# Shaping a nanobody against a GntR family regulator

The target, a GntR family transcriptional regulator or a domain of it: MSTQISVDLEAATAPYEQIRSQIASLINLGELVAGSKLPTVRALATDLGVAAGTVARAYKELEAEGLISSRRRAGTIVNELSEPVDAHEDLVAAVDHLWELAAAQHVDAATLKALVARRER

The starting nanobody: EVQLVESGGGVVQPGRSLRLSCAASGFTISDYLMSWVRQAPGKGLEWIGDIDGDGDTNYNPSLKSLVTISRDDSTNTLYLQMNSLRAEDTAIYYCAKLDDELFPEPDLWGKGTLVTVSS

Modelled complex:
């Protein structure tokens, strides 16, 4: 989990929204499968170096979106998707190809991400 | 009658191990997320780790190699095993209960047990 998520405290996007959107993406792309357990709020907060309340807010918003459920005994669990995971198969393949091109052209990750961001519609 | 009572603290020499206990009464510990937290002199609270009803544990990465949390459901007791103790591990150690993981403040704390690591 913590190696799949990062928080940039200098970004304009609030830390809780950065956490929320990254977890939502992992769930919607099938990288976090239904029934798997998320880290506890405190564990993820400690790993990311943010306040526990920041992670708690992100988890609450994910629960409100229907992506996760908090269960007292079983912790926080990823829900079943309403849309098949392969719905974005072509998009994932295109992104993989983009990273292959960046590696071949010796473009570092930060530069590639900046390029993608600059071309946002 | 709902309470948490820590025990097992005391003075220990550096390099030794110590096991702390937390006896719970008035509720079943396997129904909740249970945690250990410590406070060194003049410092804030430091989360050590937690254990959920399934027995899954999470640890503060800085302490993960030195501590183990376990639970005995038959005696309703939470444990903290600490190894290779150092002077900086001197602290009051608390067990705590969370009613709801998404509300990260514990709703019940023990009174704490003092561990002093001194030569």
């Amino acid at each position: 989990m913590s190696t799949q998520i990062s928080v940039d405290l200098e970004a304009a996007t609030a830390p809780y929204e950065q956490i929320r959107s990254q977890i939502a993406s992992l769930i919607n792309l099938g990288e976090l499968v239904a029934g798997s357990k998320l880290p506890t709020v405190r564990a993820l907060a400690t790993d990311l170096g943010v306040a526990a309340g920041t992670v708690a807010r992100a988890y609450k918003e994910l629960e409100a979106e229907g992506l996760i459920s908090s269960r007292r005994r079983a912790g926080t669990i990823v829900n079943e998707l309403s849309e098949p995971v392969d719905a974005h198969e072509d998009l994932v393949a295109a992104v993989d190809h983009l990273w292959e091109l960046a590696a071949a052209q010796h473009v570092d990750a930060a530069t590639l991400k900046a390029l993608v961001a600059r071309r946002e519609r | 009658e709902v309470q948490l009572v820590e025990s097992g603290g005391g003075v220990v020499q550096p390099g030794r191990s110590l096991r702390l206990s937390c006896a719970a009464s008035g509720f079943t510990i396997s129904d909740y997320l249970m945690s250990w937290v410590r406070q060194a002199p003049g410092k804030g609270l430091e989360w050590i780790g937690d254990i959920d009803g399934d027995g899954d544990t999470n640890y503060n990465p800085s302490l993960k190699s030195l501590v183990t949390i376990s639970r005995d459901d038959s005696t309703n007791t939470l444990y903290l095993q600490m190894n290779s103790l150092r002077a900086e591990d001197t602290a009051i150690y608390y067990c705590a209960k969370l009613d709801d993981e998404l509300f990260p403040e514990p709703d019940l704390w023990g009174k704490g047990t003092l561990v002093t690591v001194s030569s």

Residues are numbered sequentially along each chain, not by an antibody scheme. The target site combines basic side chains (K37, R42, K60, R72, R73) with a patch of small residues (P39, T40, V41, A43) and a stretch running from S70 to T76. The binder meets it with all three CDR loops and framework W47. All structures and changes in binding here are computed, not measured.

Each variant is built on the best design so far. Swapped residues belong to the binder, and the partners they touch belong to the target.

## 1. L33H and E101F

L33 in CDR1 rests on T40. E101 in CDR3 touches T40 and V41 and hydrogen-bonds to T76 and the V41 backbone. The double swap sharply reduces predicted affinity. No reliable pose emerges. Phenylalanine cannot make glutamate's hydrogen bonds, but either swap could be responsible.

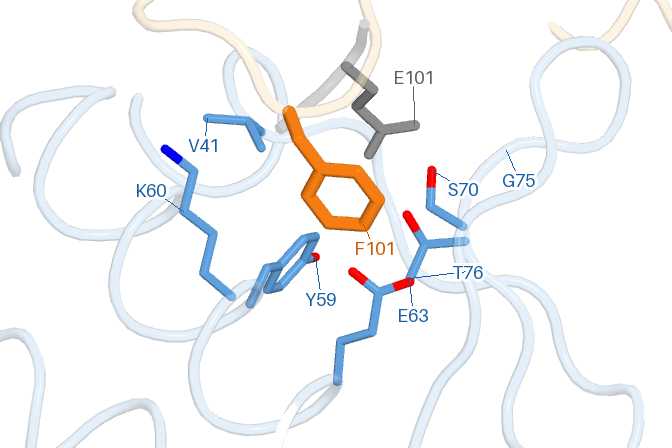
E101F near target V41, S70 and T76, with the old side chain gray, the new one orange and target residues blue. The close-ups each come from a single predicted structure, whose polar contacts are dashed; the text follows the consensus of the predictions, so the two can differ.

## 2. N58R

N58 in CDR2 lies against A43. Modeling suggests that with N58R the binder loses much of its affinity. Its placement becomes uncertain. A long, charged side chain may be a poor partner for alanine's methyl group.

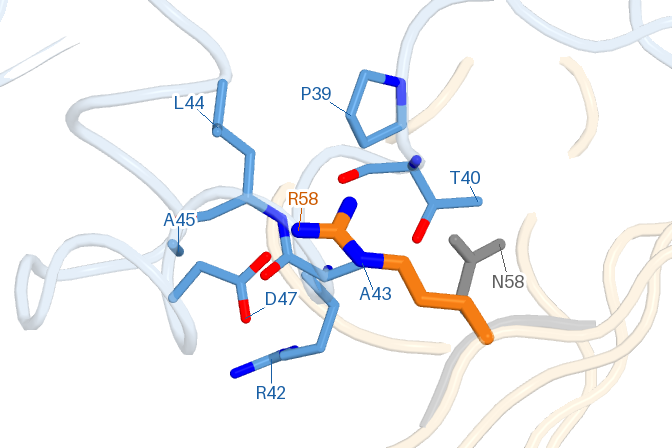
N58R, overlaid on the earlier pose, near target P39, R42 and A43.

## 3. L33K

L33, the leucine against T40, now changes alone. When L33K is introduced, predicted binding declines steeply. The complex is poorly defined, but lysine plausibly puts a charge where a compact, nonpolar group fits better.

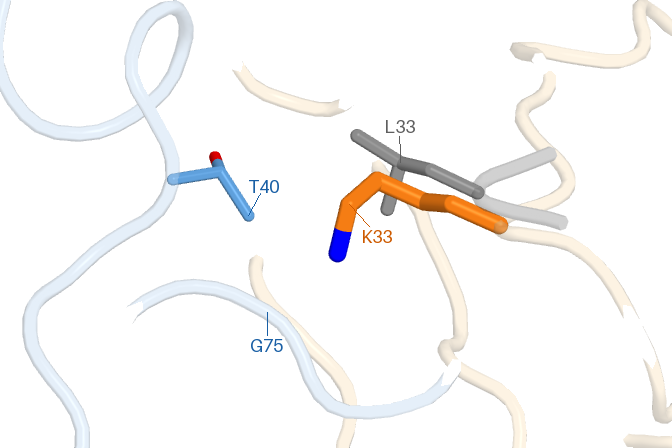
L33K beside target T40 and G75.

## 4. D31P

D31 in CDR1 only grazes R72 and R73. The D31P variant loses much of its predicted affinity. With no dependable pose, the cause is open: proline constrains the backbone and also removes a negative charge near the arginines.

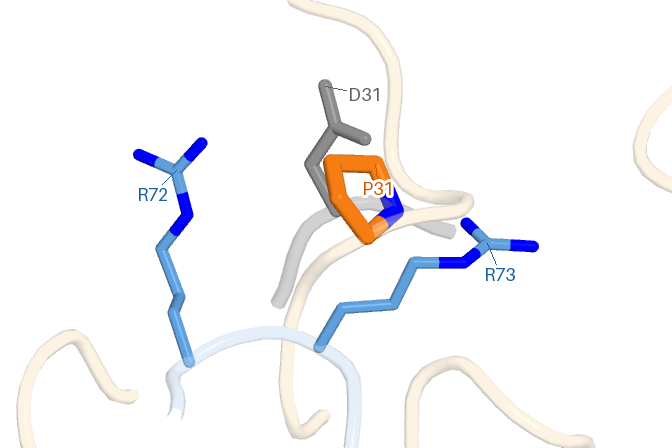
D31P, overlaid on the earlier pose, beside target R72 and R73.

## 5. D54P

D54 in CDR2 forms a salt bridge with K37. The D54P swap greatly reduces computed affinity. No clear binding mode remains. Proline's side chain cannot hydrogen-bond to lysine, and its ring may distort the loop.

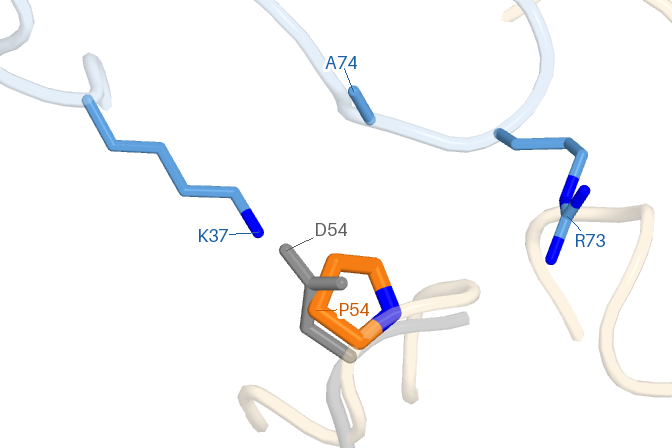
D54P near target K37, R73 and A74.

## 6. L33Y and E101R

L33 and E101 both touch T40, and E101 hydrogen-bonds to V41 and T76. Modeling suggests a large loss of affinity with this pair. The new contacts cannot be assigned. Extra bulk at 33 and reversed charge at 101 are both possible causes.

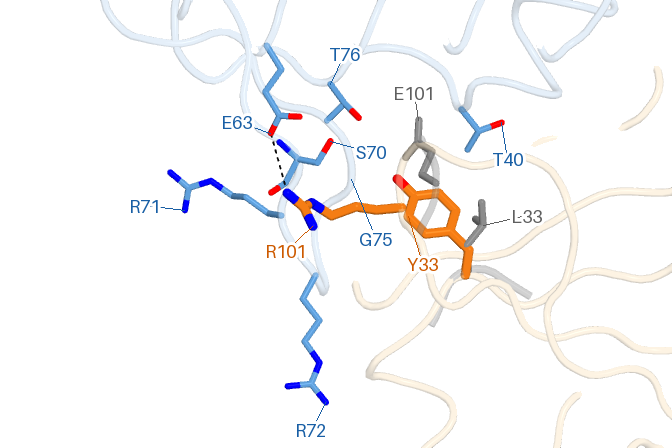
L33Y and E101R near target T40, S70 and T76.

## 7. D50L and D52W

In CDR2, D50 hydrogen-bonds to T40 and D52 forms a salt bridge with K37. When both swaps are introduced, predicted binding falls sharply. The binder finds no convincing position, perhaps because hydrophobic side chains cannot replace those polar links. Their separate costs are unknown.

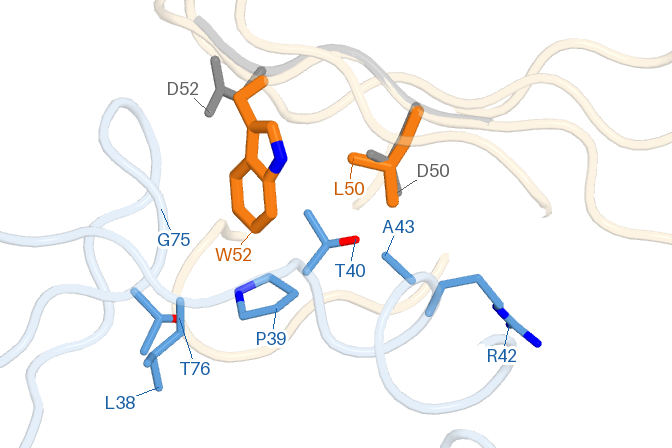
D50L and D52W, overlaid on the earlier pose, near target P39, T40 and G75.

## 8. N58E

N58, against A43, becomes an acid. The N58E variant loses much of its modeled affinity. Its pose is unresolved. Since arginine also fares badly, this patch may disfavor long side chains of either charge.

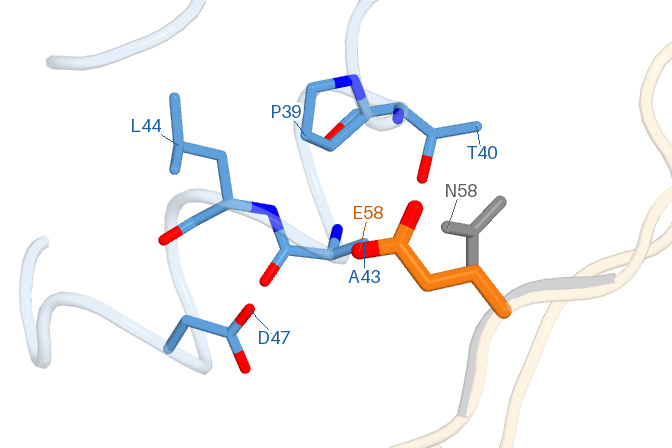
N58E, overlaid on the earlier pose, near target P39, A43 and D47.

## 9. G53S

G53 in CDR2 makes only glancing contact with R73. The G53S swap reduces predicted affinity, though less severely than the preceding swaps. No trustworthy pose results. The loop may need glycine's small size or unusual backbone freedom.

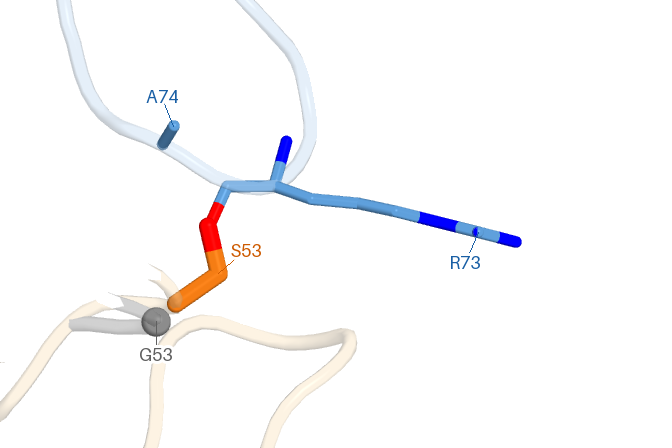
G53S beside target R73 and A74.

## 10. D54T

D54, salt-bridged to K37, becomes threonine. Modeling suggests that with D54T the binder gains affinity, making this the best design so far. T54 hydrogen-bonds to K37 and leans on A74. Threonine probably suits both neighbors, offering a hydroxyl to lysine and nonpolar surface to alanine.

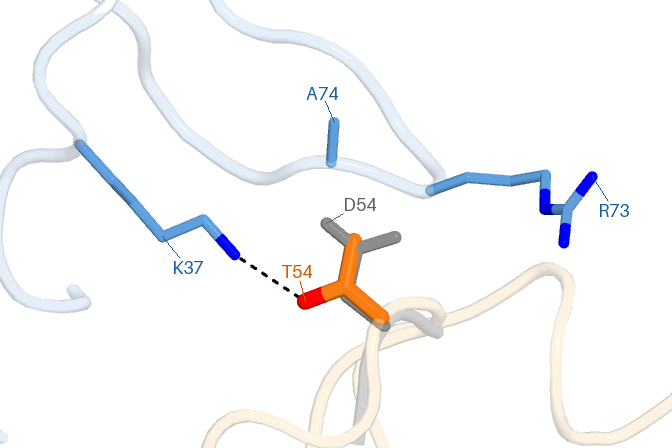
D54T near target K37, R73 and A74.

## 11. L102F

In the D54T design, L102 in CDR3 sits against Y59, K60 and S70. When L102F is introduced, predicted binding declines, so leucine stays. F102 keeps those partners and adds E63 and T76. Binder E101 gains contact with G75, while binder F103 loses K60. The ring may displace its neighbors, and a wider footprint need not mean a better fit.

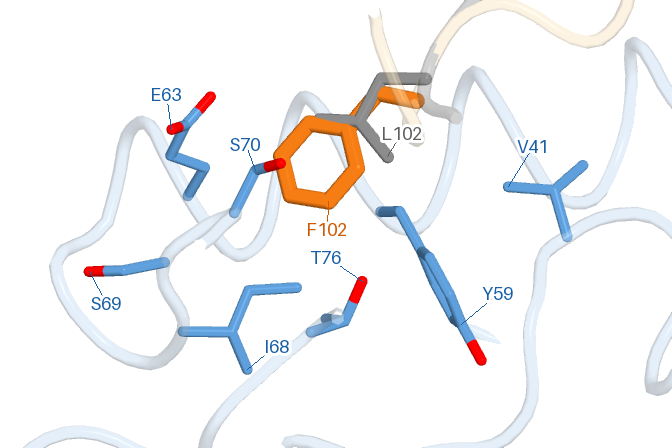
L102F among target Y59, E63, S70 and T76.

## 12. T54S and D100I

T54 engages K37 and A74, while D100 in CDR3 just brushes S70. This variant loses much of its predicted affinity. Its placement is unreliable. Serine lacks threonine's methyl group and isoleucine replaces a charge with hydrophobic bulk, so either could matter.

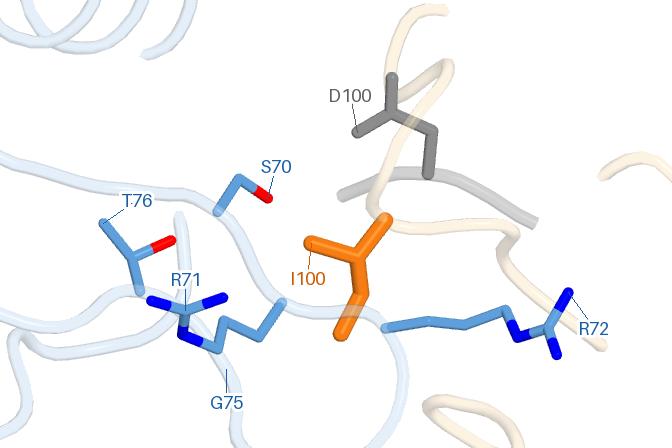
D100I, overlaid on the earlier pose, near target S70 and R72.

## 13. D31W and N58T

In the best design so far, D31 has a salt bridge with R73 and a backbone hydrogen bond to R72, and N58 touches A43. These swaps greatly reduce computed affinity. No firm pose is found. Losing the acid beside the arginines is a plausible cause, though N58T may contribute.

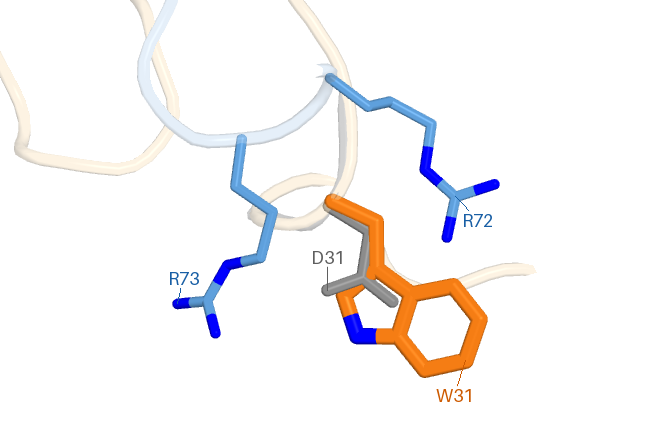
D31W, overlaid on the earlier pose, beside target R72 and R73.

## 14. G53Q

G53 now shares a backbone-to-backbone hydrogen bond with R73. Modeling suggests that with G53Q the binder loses a great deal of affinity. The complex is again uncertain. Together with G53S, this suggests little room for a side chain where the backbones meet.

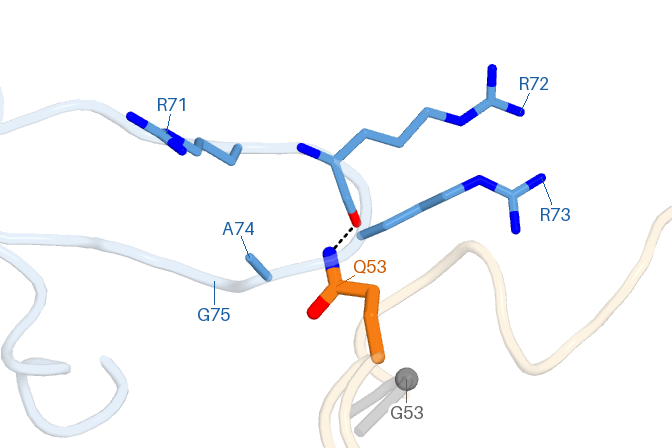
G53Q near target R72, R73 and A74.

## 15. N58Y and P106W

N58 touches A43, while P106 in CDR3 has no persistent target contact. When both swaps join D54T, predicted binding improves, and both are carried forward. Y58 spreads over P39, T40 and A43, and W106 lies against R42, although binder G53 loses its bond to R73.

Tyrosine may succeed by covering the small residues with a flat, uncharged ring, and tryptophan's broad face commonly suits arginine. Neither swap is tested alone, so the credit cannot be divided.

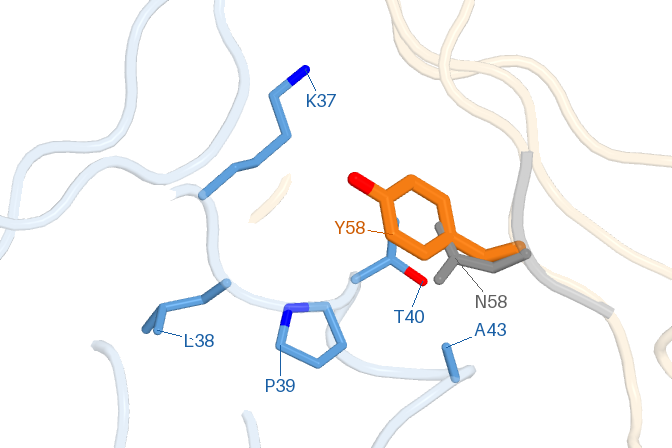
N58Y beside target P39, T40 and A43.

## 16. P104I

P104 in CDR3 touches V41, A52 and A56 and makes a backbone hydrogen bond to R42. The P104I swap enhances predicted affinity and is kept. I104 retains the R42 bond and A56 contact, trading V41 and A52 for K60. Its branched side chain may fit well against lysine's hydrocarbon stem.

The changes spread further. Binder D31 gains a salt bridge with R72, G53 regains its R73 bond, and L33 shifts from T40 to G75. Binder W47 loses contact with T46, and T54 loses a backbone bond to R73. The benefit may therefore reflect a resettling of the whole interface.

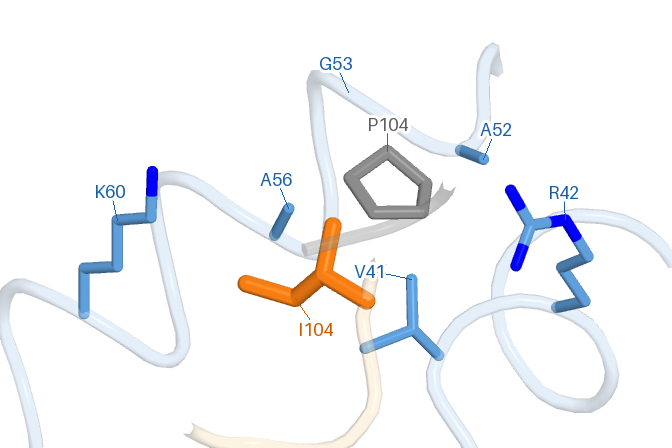
P104I near target V41, R42, A56 and K60.

## What this target wants

The best design overall carries D54T, N58Y, P104I and P106W, and is predicted to bind far better than the start.

Its sequence: EVQLVESGGGVVQPGRSLRLSCAASGFTISDYLMSWVRQAPGKGLEWIGDIDGTGDTYYNPSLKSLVTISRDDSTNTLYLQMNSLRAEDTAIYYCAKLDDELFIEWDLWGKGTLVTVSS

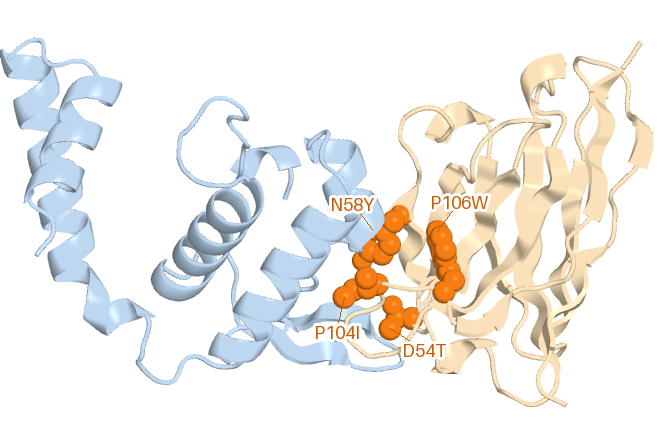
The final complex, with the target pale blue, the binder pale orange and side chains that differ from the start as orange spheres.

The predictions favor acidic and polar binder residues facing the target's basic loops: D31 at R72 and R73, and D52, T54 and D56 around K37. Binder Y32 adds a hydrogen bond to R72, D50 bonds to T40, and glycine at 53 lets the backbones meet.

Elsewhere they favor fitted aromatic and aliphatic side chains. Binder W47, Y58 and W106 cover the target surface from P39 to A43, with the last two supported only as a pair. L102 and I104 lie along the helix bearing A56, Y59 and K60, while L33 and F103 meet G75. Binder E101 is retained, but it has no steady final contact and is never changed alone, so its role is uncertain.

The predictions disfavor proline at binder positions 31 and 54, lysine at 33, a side chain at 53, long charged residues at 58, phenylalanine at 102, and replacing D50 and D52 together with hydrophobic residues.